# Substitutions in a minibinder against an Mrr domain protein

The target is a type IV restriction endonuclease Mrr domain-containing protein from the Bacteroidota/Chlorobiota group, possibly one domain of it: MISNLKSEFIALTSLDPHKRGYAFQDFLVRLFDAFVLQPKKSFRIVGEEIDGSFDLNQDTYLMEAKWHAEQTAEADLLIFSGKVSGKAIWSRGLFVSYSGFTQQALKAFAVGKPTNLIGMDGQDIFFILEGRMTLQEAIIAKARRAAETNSFFTSVFELANH

The starting design is a 74-residue minibinder: QSSADVLAENLPGSTLTPKKFVEFVRYMLESFTPEEKADFRKSLEDFLAEEKKKPGAEGQVARLELALEVLAEQ

Backbone model:
């Protein structure tokens, strides 16, 4: 299963950028399902849409996924953070950006700001698909680090610290 | 397309310190065949050429150059 997902992930890099975004979202659903996180595909709410959700340790996360050539900027994170905060029952979100996050985005969610989301990039996904850490372990470690430091993004490699 | 291409594509945006970045690249290369290392080198060179055209991409260029140095040590 993981080897098939790894091959699928690699194949996404050959897709046209317009198709790649939707294919990436579909891939993430299969990846999260393989790790038993009970993913749900996006729900359409008028003008506003959440790409998906998943369950971990009885918590529900809202999820957004992007695969652009450019890194995810602060504005996209603020929009997603607003969506997460607007769902009064859930305070957590996962933003998956294949190309990662700009330095400005990383600074915008620095120490002292409440963290309502965590980040994951393509490097993290690749590390997980290599079998170096499970997706559950990665999300738990990222959430703990965010709670302890208000850093929404710490790479899986650094969290593994091996 | 290969694992090497995916790795190369993700390196410019890495948040790791330079020391941790070198450790990461070495760690991932441990499992690469000579063919995968050749693919990785080509992909790094291709991305490097593109990043050098962009204003403000000095950090990304530095990451790609560092990865090439690590690969050359192999």
């Amino acid at each position: 299963m993981i080897s098939n997902l790894k091959s699928e992930f690699i194949a996404l890099t050959s897709l046209d950028p317009h198709k790649r975004g939707y294919a990436f979202q579909d891939f993430l659903v299969r990846l999260f399902d393989a790790f038993v996180l009970q993913p749900k595909k996006s729900f359409r709410i008028v003008g506003e849409e959440i790409d998906g959700s998943f369950d971990l340790n009885q918590d529900t996360y809202l999820m957004e996924a992007k695969w652009h050539a450019e890194q995810t900027a602060e504005a996209d994170l603020l929009i997603f953070s607003g969506k997460v905060s607007g769902k009064a029952i859930w305070s957590r979100g996962l933003f998956v950006s294949y190309s990662g996050f700009t330095q400005q985005a990383l600074k915008a969610f620095a120490v002292g700001k409440p963290t309502n989301l965590i980040g994951m990039d393509g490097q993290d996904i690749f590390f997980i698909l290599e079998g170096r850490m499970t997706l559950q372990e990665a999300i738990i470690a990222k959430a703990r680090r965010a709670a302890e430091t208000n850093s929404f993004f710490t790479s899986v490699f650094e969290l593994a610290n091996h | 397309q290969s694992s090497a291409d995916v790795l190369a594509e993700n390196l410019p945006g890495s948040t790791l310190t330079p020391k941790k970045f070198v450790e990461f690249v070495r760690y991932m290369l441990e499992s690469f065949t000579p063919e995968e290392k050749a693919d990785f080198r080509k992909s790094l060179e291709d991305f490097l050429a593109e990043e050098k055209k962009k204003p403000g991409a000095e950090g990304q260029v530095a990451r790609l150059e560092l990865a090439l140095e690590v690969l050359a040590e192999q």

The site is largely helical and rich in aromatic side chains. Binder helix 1 lies against target I10, Y98, Q123 and F126, the following loop reaches target F153, and helix 2 covers target F127, R132 and F157. Target residues are always labelled as such, and all others belong to the binder.

Every structure and every effect on binding described here comes from computation, not from an experiment.

## D5F

D5, in helix 1, has no stable contact with the target. With phenylalanine there, the modelled interaction gets much stronger, and this variant becomes the running best. F5 rests against target T13, and S14 gains a hydrogen bond to target Q123. The likely benefit is that a ring can cover the threonine's methyl group, which a short, charged aspartate does poorly.

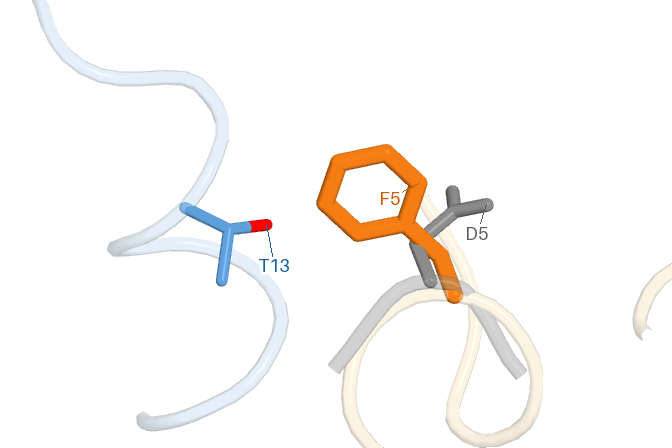
D5F beside target T13, with the old side chain gray, the new one orange and the target's residues blue. In every panel, a dashed line is a polar contact in that particular model; only those that persist from model to model count as bonds in the text.

## E9P

E9, also in helix 1, hydrogen-bonds to target Y98 and lies against it. Proline reduces predicted binding, so E9 stays. P9 makes no lasting contact, and the binder sits differently on the target. Proline lacks both the carboxylate and a backbone NH, so it probably unsettles the helix as well as giving up the tyrosine.

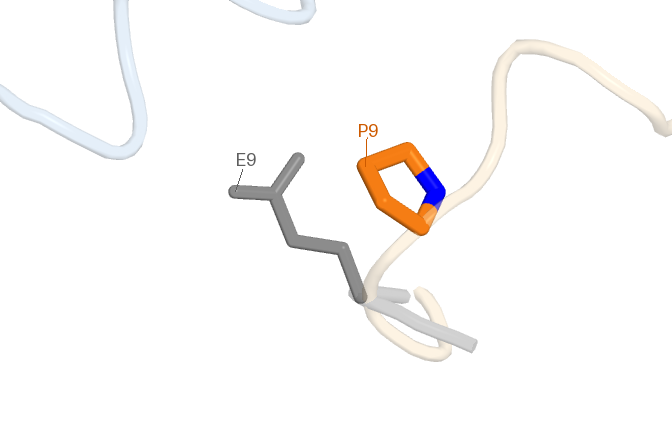
E9P, with the old binder overlaid on the new pose.

## S2G

S2, just ahead of helix 1, only grazes target I10. Predicted binding is essentially unchanged with glycine, and the running best keeps serine. G2 grazes the same residue, suggesting that the hydroxyl contributes little. The bond from S14 to target Q123 disappears here at no evident cost.

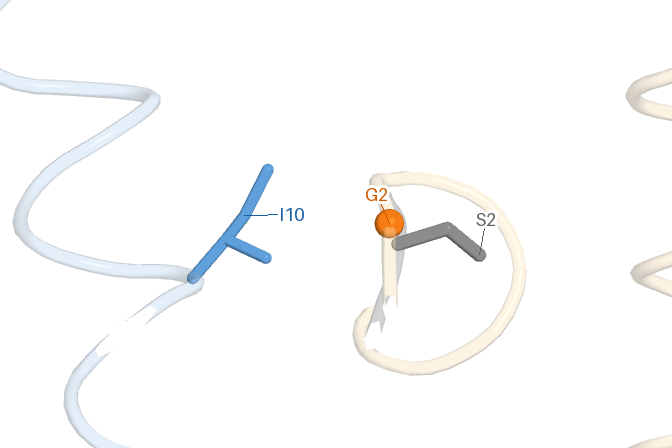
S2G next to target I10.

## E23K

In helix 2, E23 leans on target F157. Reversing its charge leaves the modelled interaction about as strong as before, and lysine is not adopted. K23 still meets the ring, presumably through the methylene groups both side chains share. K20 gains a salt bridge to target E158 while S14 loses its bond to target Q123, for no net benefit.

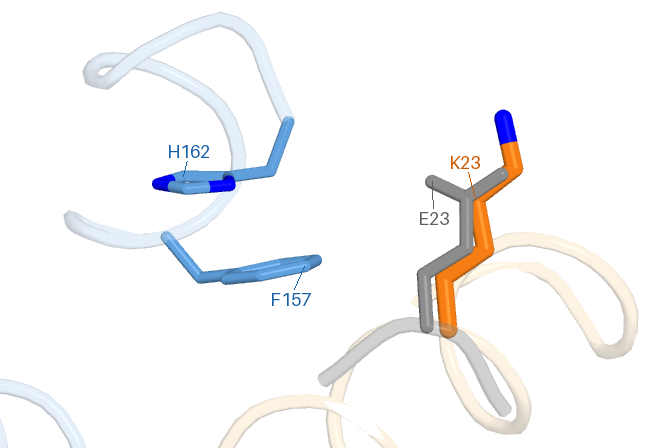
E23K with target F157 and H162.

## T15R

The loop residue T15 sits against target F153 in the running best. Arginine makes the modelled interaction much weaker and is dropped. R15 contacts target L106 instead. Helix 2 gains polar contacts with target E130 and R132, but V6 leaves target F126, N10 leaves target G122, and S14 loses its hydrogen bond. The long side chain may not fit the threonine's space, shifting the binder at the expense of helix 1.

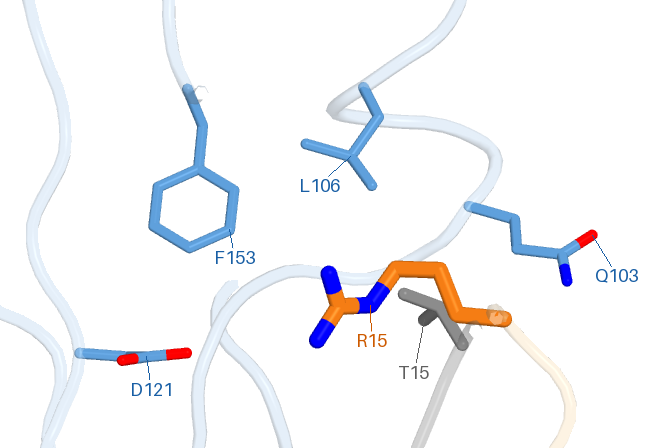
T15R with target Q103, L106, D121 and F153, the old binder overlaid on the new pose.

## F24W

F24 projects from helix 2 to meet target Q123, F127 and F157. Predicted binding is greatly reduced with tryptophan, so F24 stays. W24 keeps those partners, but V6 loses target F9, L7 loses target F126, and S14 no longer bonds to target Q123. The larger ring plausibly acts as a wedge that loosens helix 1.

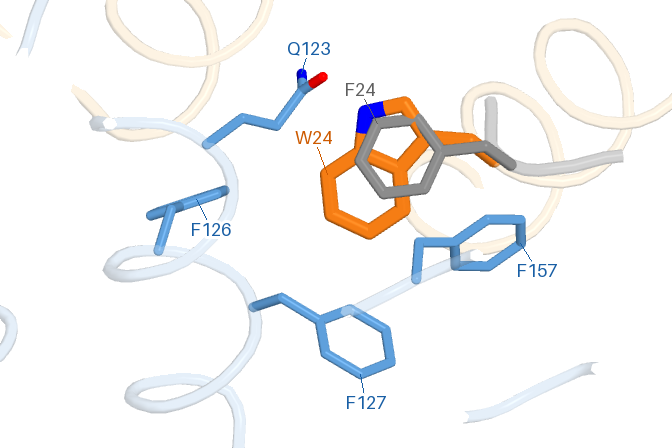
F24W among target Q123, F126, F127 and F157.

## S31Q

Further along helix 2, S31 hydrogen-bonds to target R132. The modelled interaction gets weaker with glutamine, and serine is retained. Q31 finds no consistent partner. Although an amide can also accept a bond from arginine, the longer side chain probably carries it past the useful position.

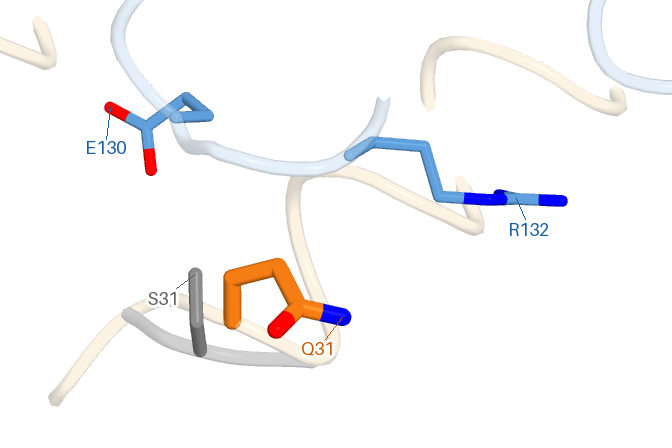
S31Q near target E130 and R132.

## F5L

F5 covers target T13, and this variant exchanges it for leucine. Predicted binding is sharply reduced, so the running best keeps its ring. L5 hardly reaches the threonine, and the S14 bond to target Q123 is lost. Since both aspartate and leucine fall short of phenylalanine, reach and a flat face seem to matter beyond hydrophobicity alone.

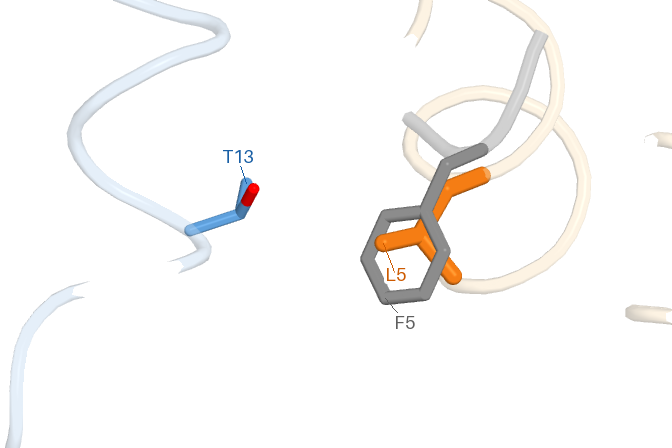
F5L beside target T13.

## G13N and K20R

G13 in the loop brushes target Q71, and K20 in helix 2 brushes target F157. Together, the substitutions improve predicted binding, and both are carried forward.

N13 lies against target Q71 and hydrogen-bonds to the backbone of target S99. R20 contacts target F157 and H162, bonds to the latter's backbone, and forms a salt bridge with target E158. An amide gives the loop a new polar contact, while a guanidinium suits a site with neighbouring aromatic and acidic groups. Either could explain the gain, and this variant cannot separate them.

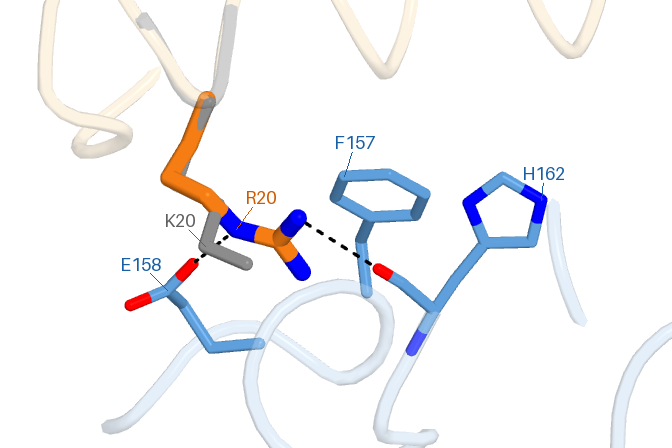
K20R with target F157, E158 and H162.

## N10Q

N10 in helix 1 nestles against target Y98, G122 and Q123, hydrogen-bonding to the tyrosine and to the backbone of target Q123. Lengthening it to glutamine weakens the modelled interaction, so N10 stays. Q10 makes the same contacts, which leaves the loss unexplained.

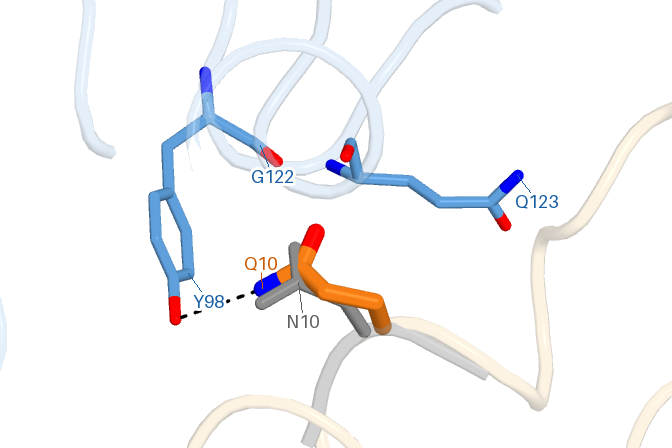
N10Q against target Y98, G122 and Q123.

## E9D

E9 still touches and hydrogen-bonds to target Y98, and aspartate shortens it by a methylene. Predicted binding is improved, and D9 joins the running best. Its contacts match those of glutamate and so do not account for the gain. One possibility is that the shorter side chain gives up less freedom when it holds the tyrosine.

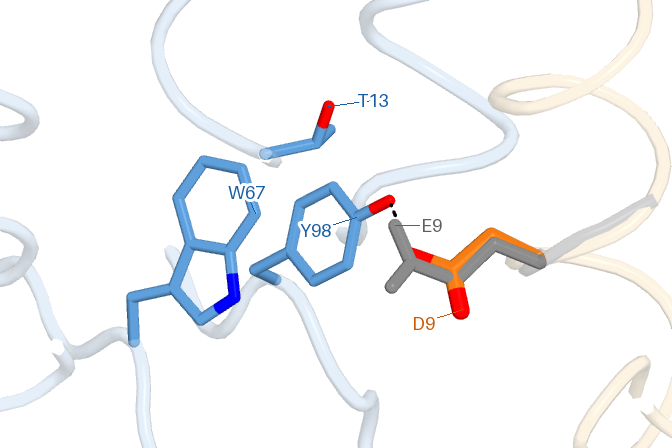
E9D with target T13, W67 and Y98.

## D9S

D9 both bonds to and presses against target Y98. With serine, the modelled interaction gets much weaker, and aspartate remains. S9 keeps a hydrogen bond but loses the packing. N10 also loses its bond to the backbone of target Q123, and R20 lets go of target F157 and E158, although T15 gains target L106. A hydrogen bond alone appears insufficient here: both acids also lie against the tyrosine, whereas serine and proline do not.

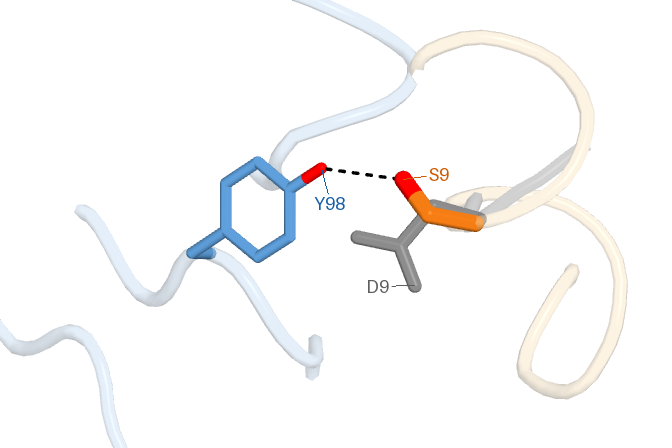
D9S beside target Y98.

## S2E and F24V

S2 lightly touches target I10, while F24 sits among target Q123, F127 and F157. Predicted binding is greatly reduced by the pair, and neither is kept. The binder cannot be placed reliably, so there are no new contacts to interpret. A cavity left by the small valine is a reasonable suspect, but the glutamate may contribute too.

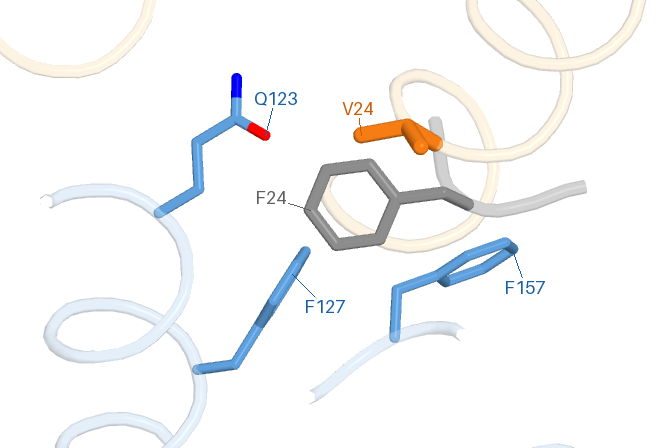
F24V with target Q123, F127 and F157.

## E23Q

E23 rests on target F157, and glutamine removes its charge while keeping its shape. Predicted binding is effectively unchanged, so the running best stands. Q23 makes the same contact. Acidic, basic and neutral side chains all perform similarly here, which suggests that the aliphatic stem provides the contact.

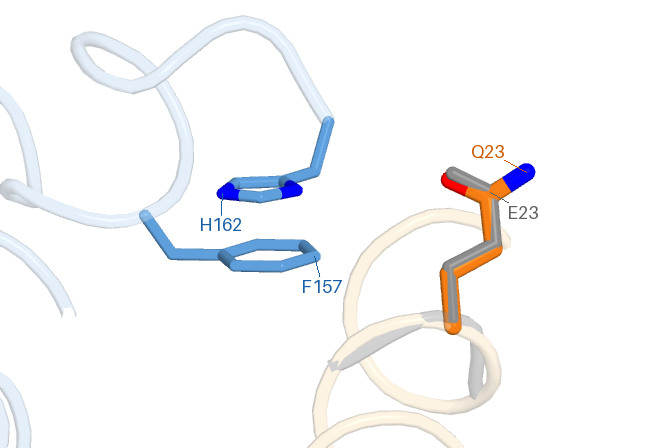
E23Q near target F157 and H162.

## R20K

In the running best, R20 lies on target F157 and pairs with target E158. Restoring lysine leaves the modelled interaction about the same, and arginine stays. K20 only skims target F157, N161 and H162, while L16 picks up target S155. The salt bridge therefore looks dispensable. This hints that N13 supplied more of the earlier joint gain, although position 9 has changed since then.

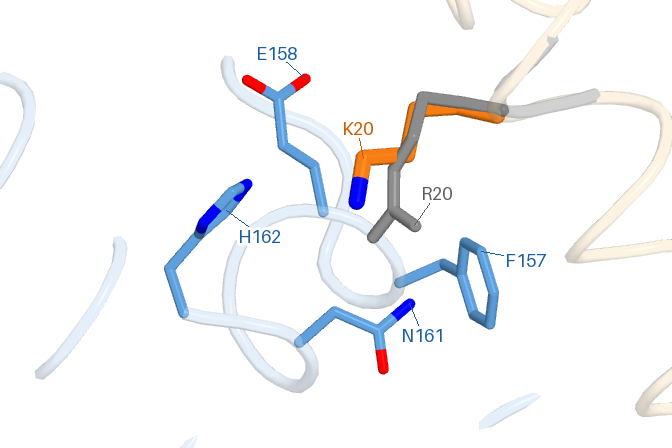
R20K with target F157, E158, N161 and H162.

## Q1N and S14P

Q1 makes glancing contact with target I10, T13 and S14, and the binder's own S14 hydrogen-bonds to target Q123. The double substitution makes the modelled interaction much weaker and is discarded. N1 just reaches target I10, and P14 just reaches target Q103. D9 stops packing against target Y98, and N10 loses target G122 and its backbone bond to target Q123, despite new contacts at T15, Y27 and E30.

Other variants lose the S14 hydrogen bond harmlessly, so proline reshaping the loop is a likelier cause, though neither substitution is tested alone.

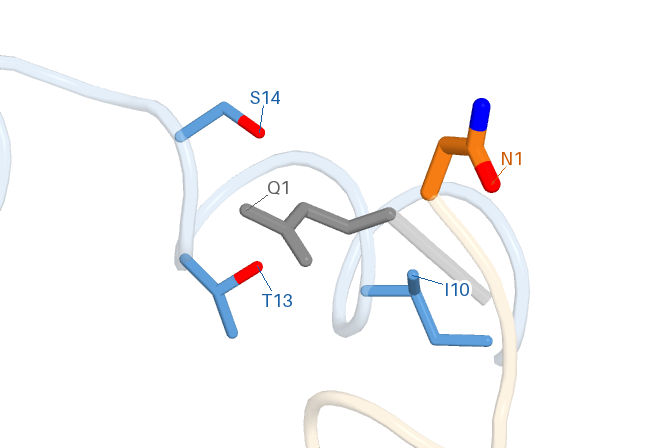
Q1N near target I10, T13 and S14.

## S3I

S3, at the start of helix 1, touches target F126. Isoleucine reduces predicted binding and is not retained. I3 reaches both target I10 and F126, and N13 and M28 add contacts. However, V6 loses target F126, while N10 stops packing against target Q123 and switches its hydrogen bond with target Y98 to that residue's backbone. The added bulk seems to displace better-placed neighbours.

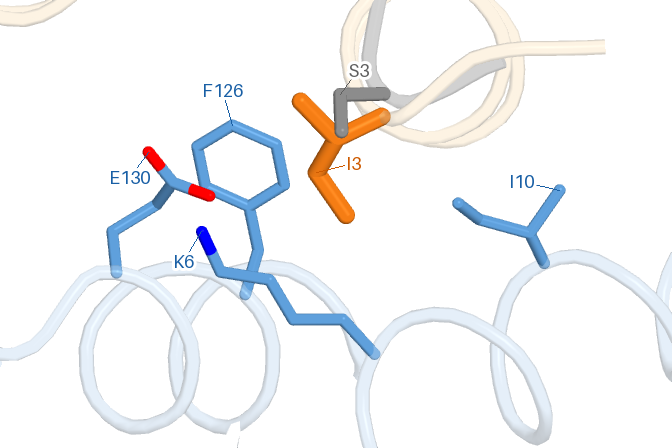
S3I among target K6, I10, F126 and E130.

## F5L and M28Y

F5 lies over target T13, and M28 in helix 2 contacts target F126, F127 and E130. Changing both greatly reduces predicted binding, so neither is adopted. L5 again scarcely meets the threonine. Y28 keeps methionine's partners and adds target R132, but L7 loses target F126 and F24 loses target F127, which may indicate crowding. Because F5L alone causes a large loss, the tyrosine's own effect is unresolved.

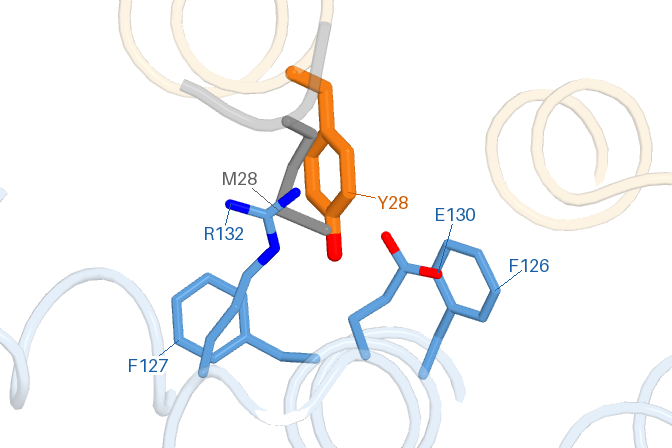
M28Y with target F126, F127, E130 and R132.

## V6A

V6 in helix 1 fits among target F9, I10 and F126. The modelled interaction gets weaker with alanine, and valine stays. A6 reaches only target F126, and S3 trades its contact with that ring for a hydrogen bond to target K6. Valine's branched side chain is probably needed to span this hydrophobic patch.

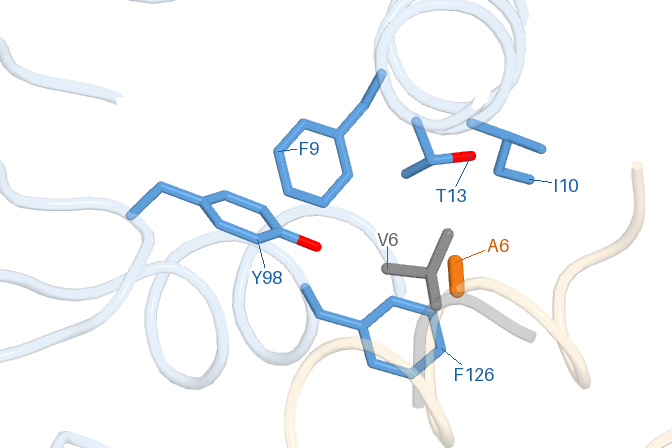
V6A among target F9, I10, T13, Y98 and F126.

## The design with D5F, E9D, G13N and K20R

The overall best has greatly improved predicted binding relative to the start, with a confidently modelled interface: QSSAFVLADNLPNSTLTPKRFVEFVRYMLESFTPEEKADFRKSLEDFLAEEKKKPGAEGQVARLELALEVLAEQ

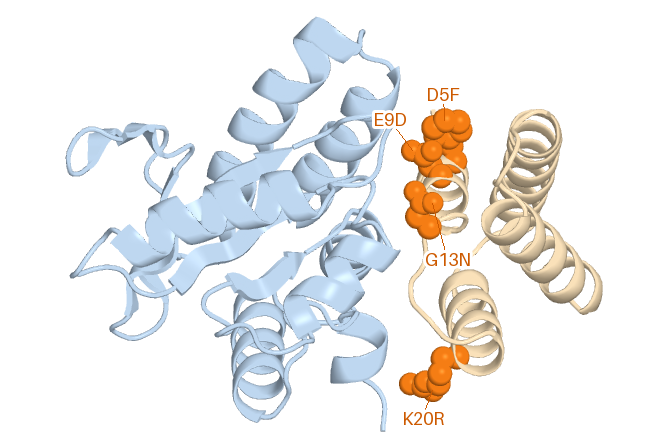
The final complex, with the target pale blue, the binder pale orange and the side chains that differ from the start as orange spheres.

## What this target wants from a binder

The predictions favor closely sized hydrophobic side chains over the target's aromatic surface. In helix 1, that means phenylalanine at position 5 on target T13, and valine at 6 among target F9, I10 and F126. In helix 2, it means phenylalanine at 24 against target F127 and F157. L7, Y27 and M28 complete this surface, though none is varied alone.

Among polar contacts, the models prefer short side chains: aspartate at 9 and asparagine at 10 around target Y98, threonine at 15 on target F153, and serine at 31 for target R132. Asparagine at 13 probably helps by reaching the target backbone. Position 23 tolerates either charge, 20 accepts arginine or lysine, and 2 accepts glycine.

The predictions argue against extra bulk at 3, 10, 15, 24 and 31, smaller side chains at 5 and 6, and serine or proline at 9. Valine at 24 and proline at 14 are also suspect, though each appears only alongside another substitution.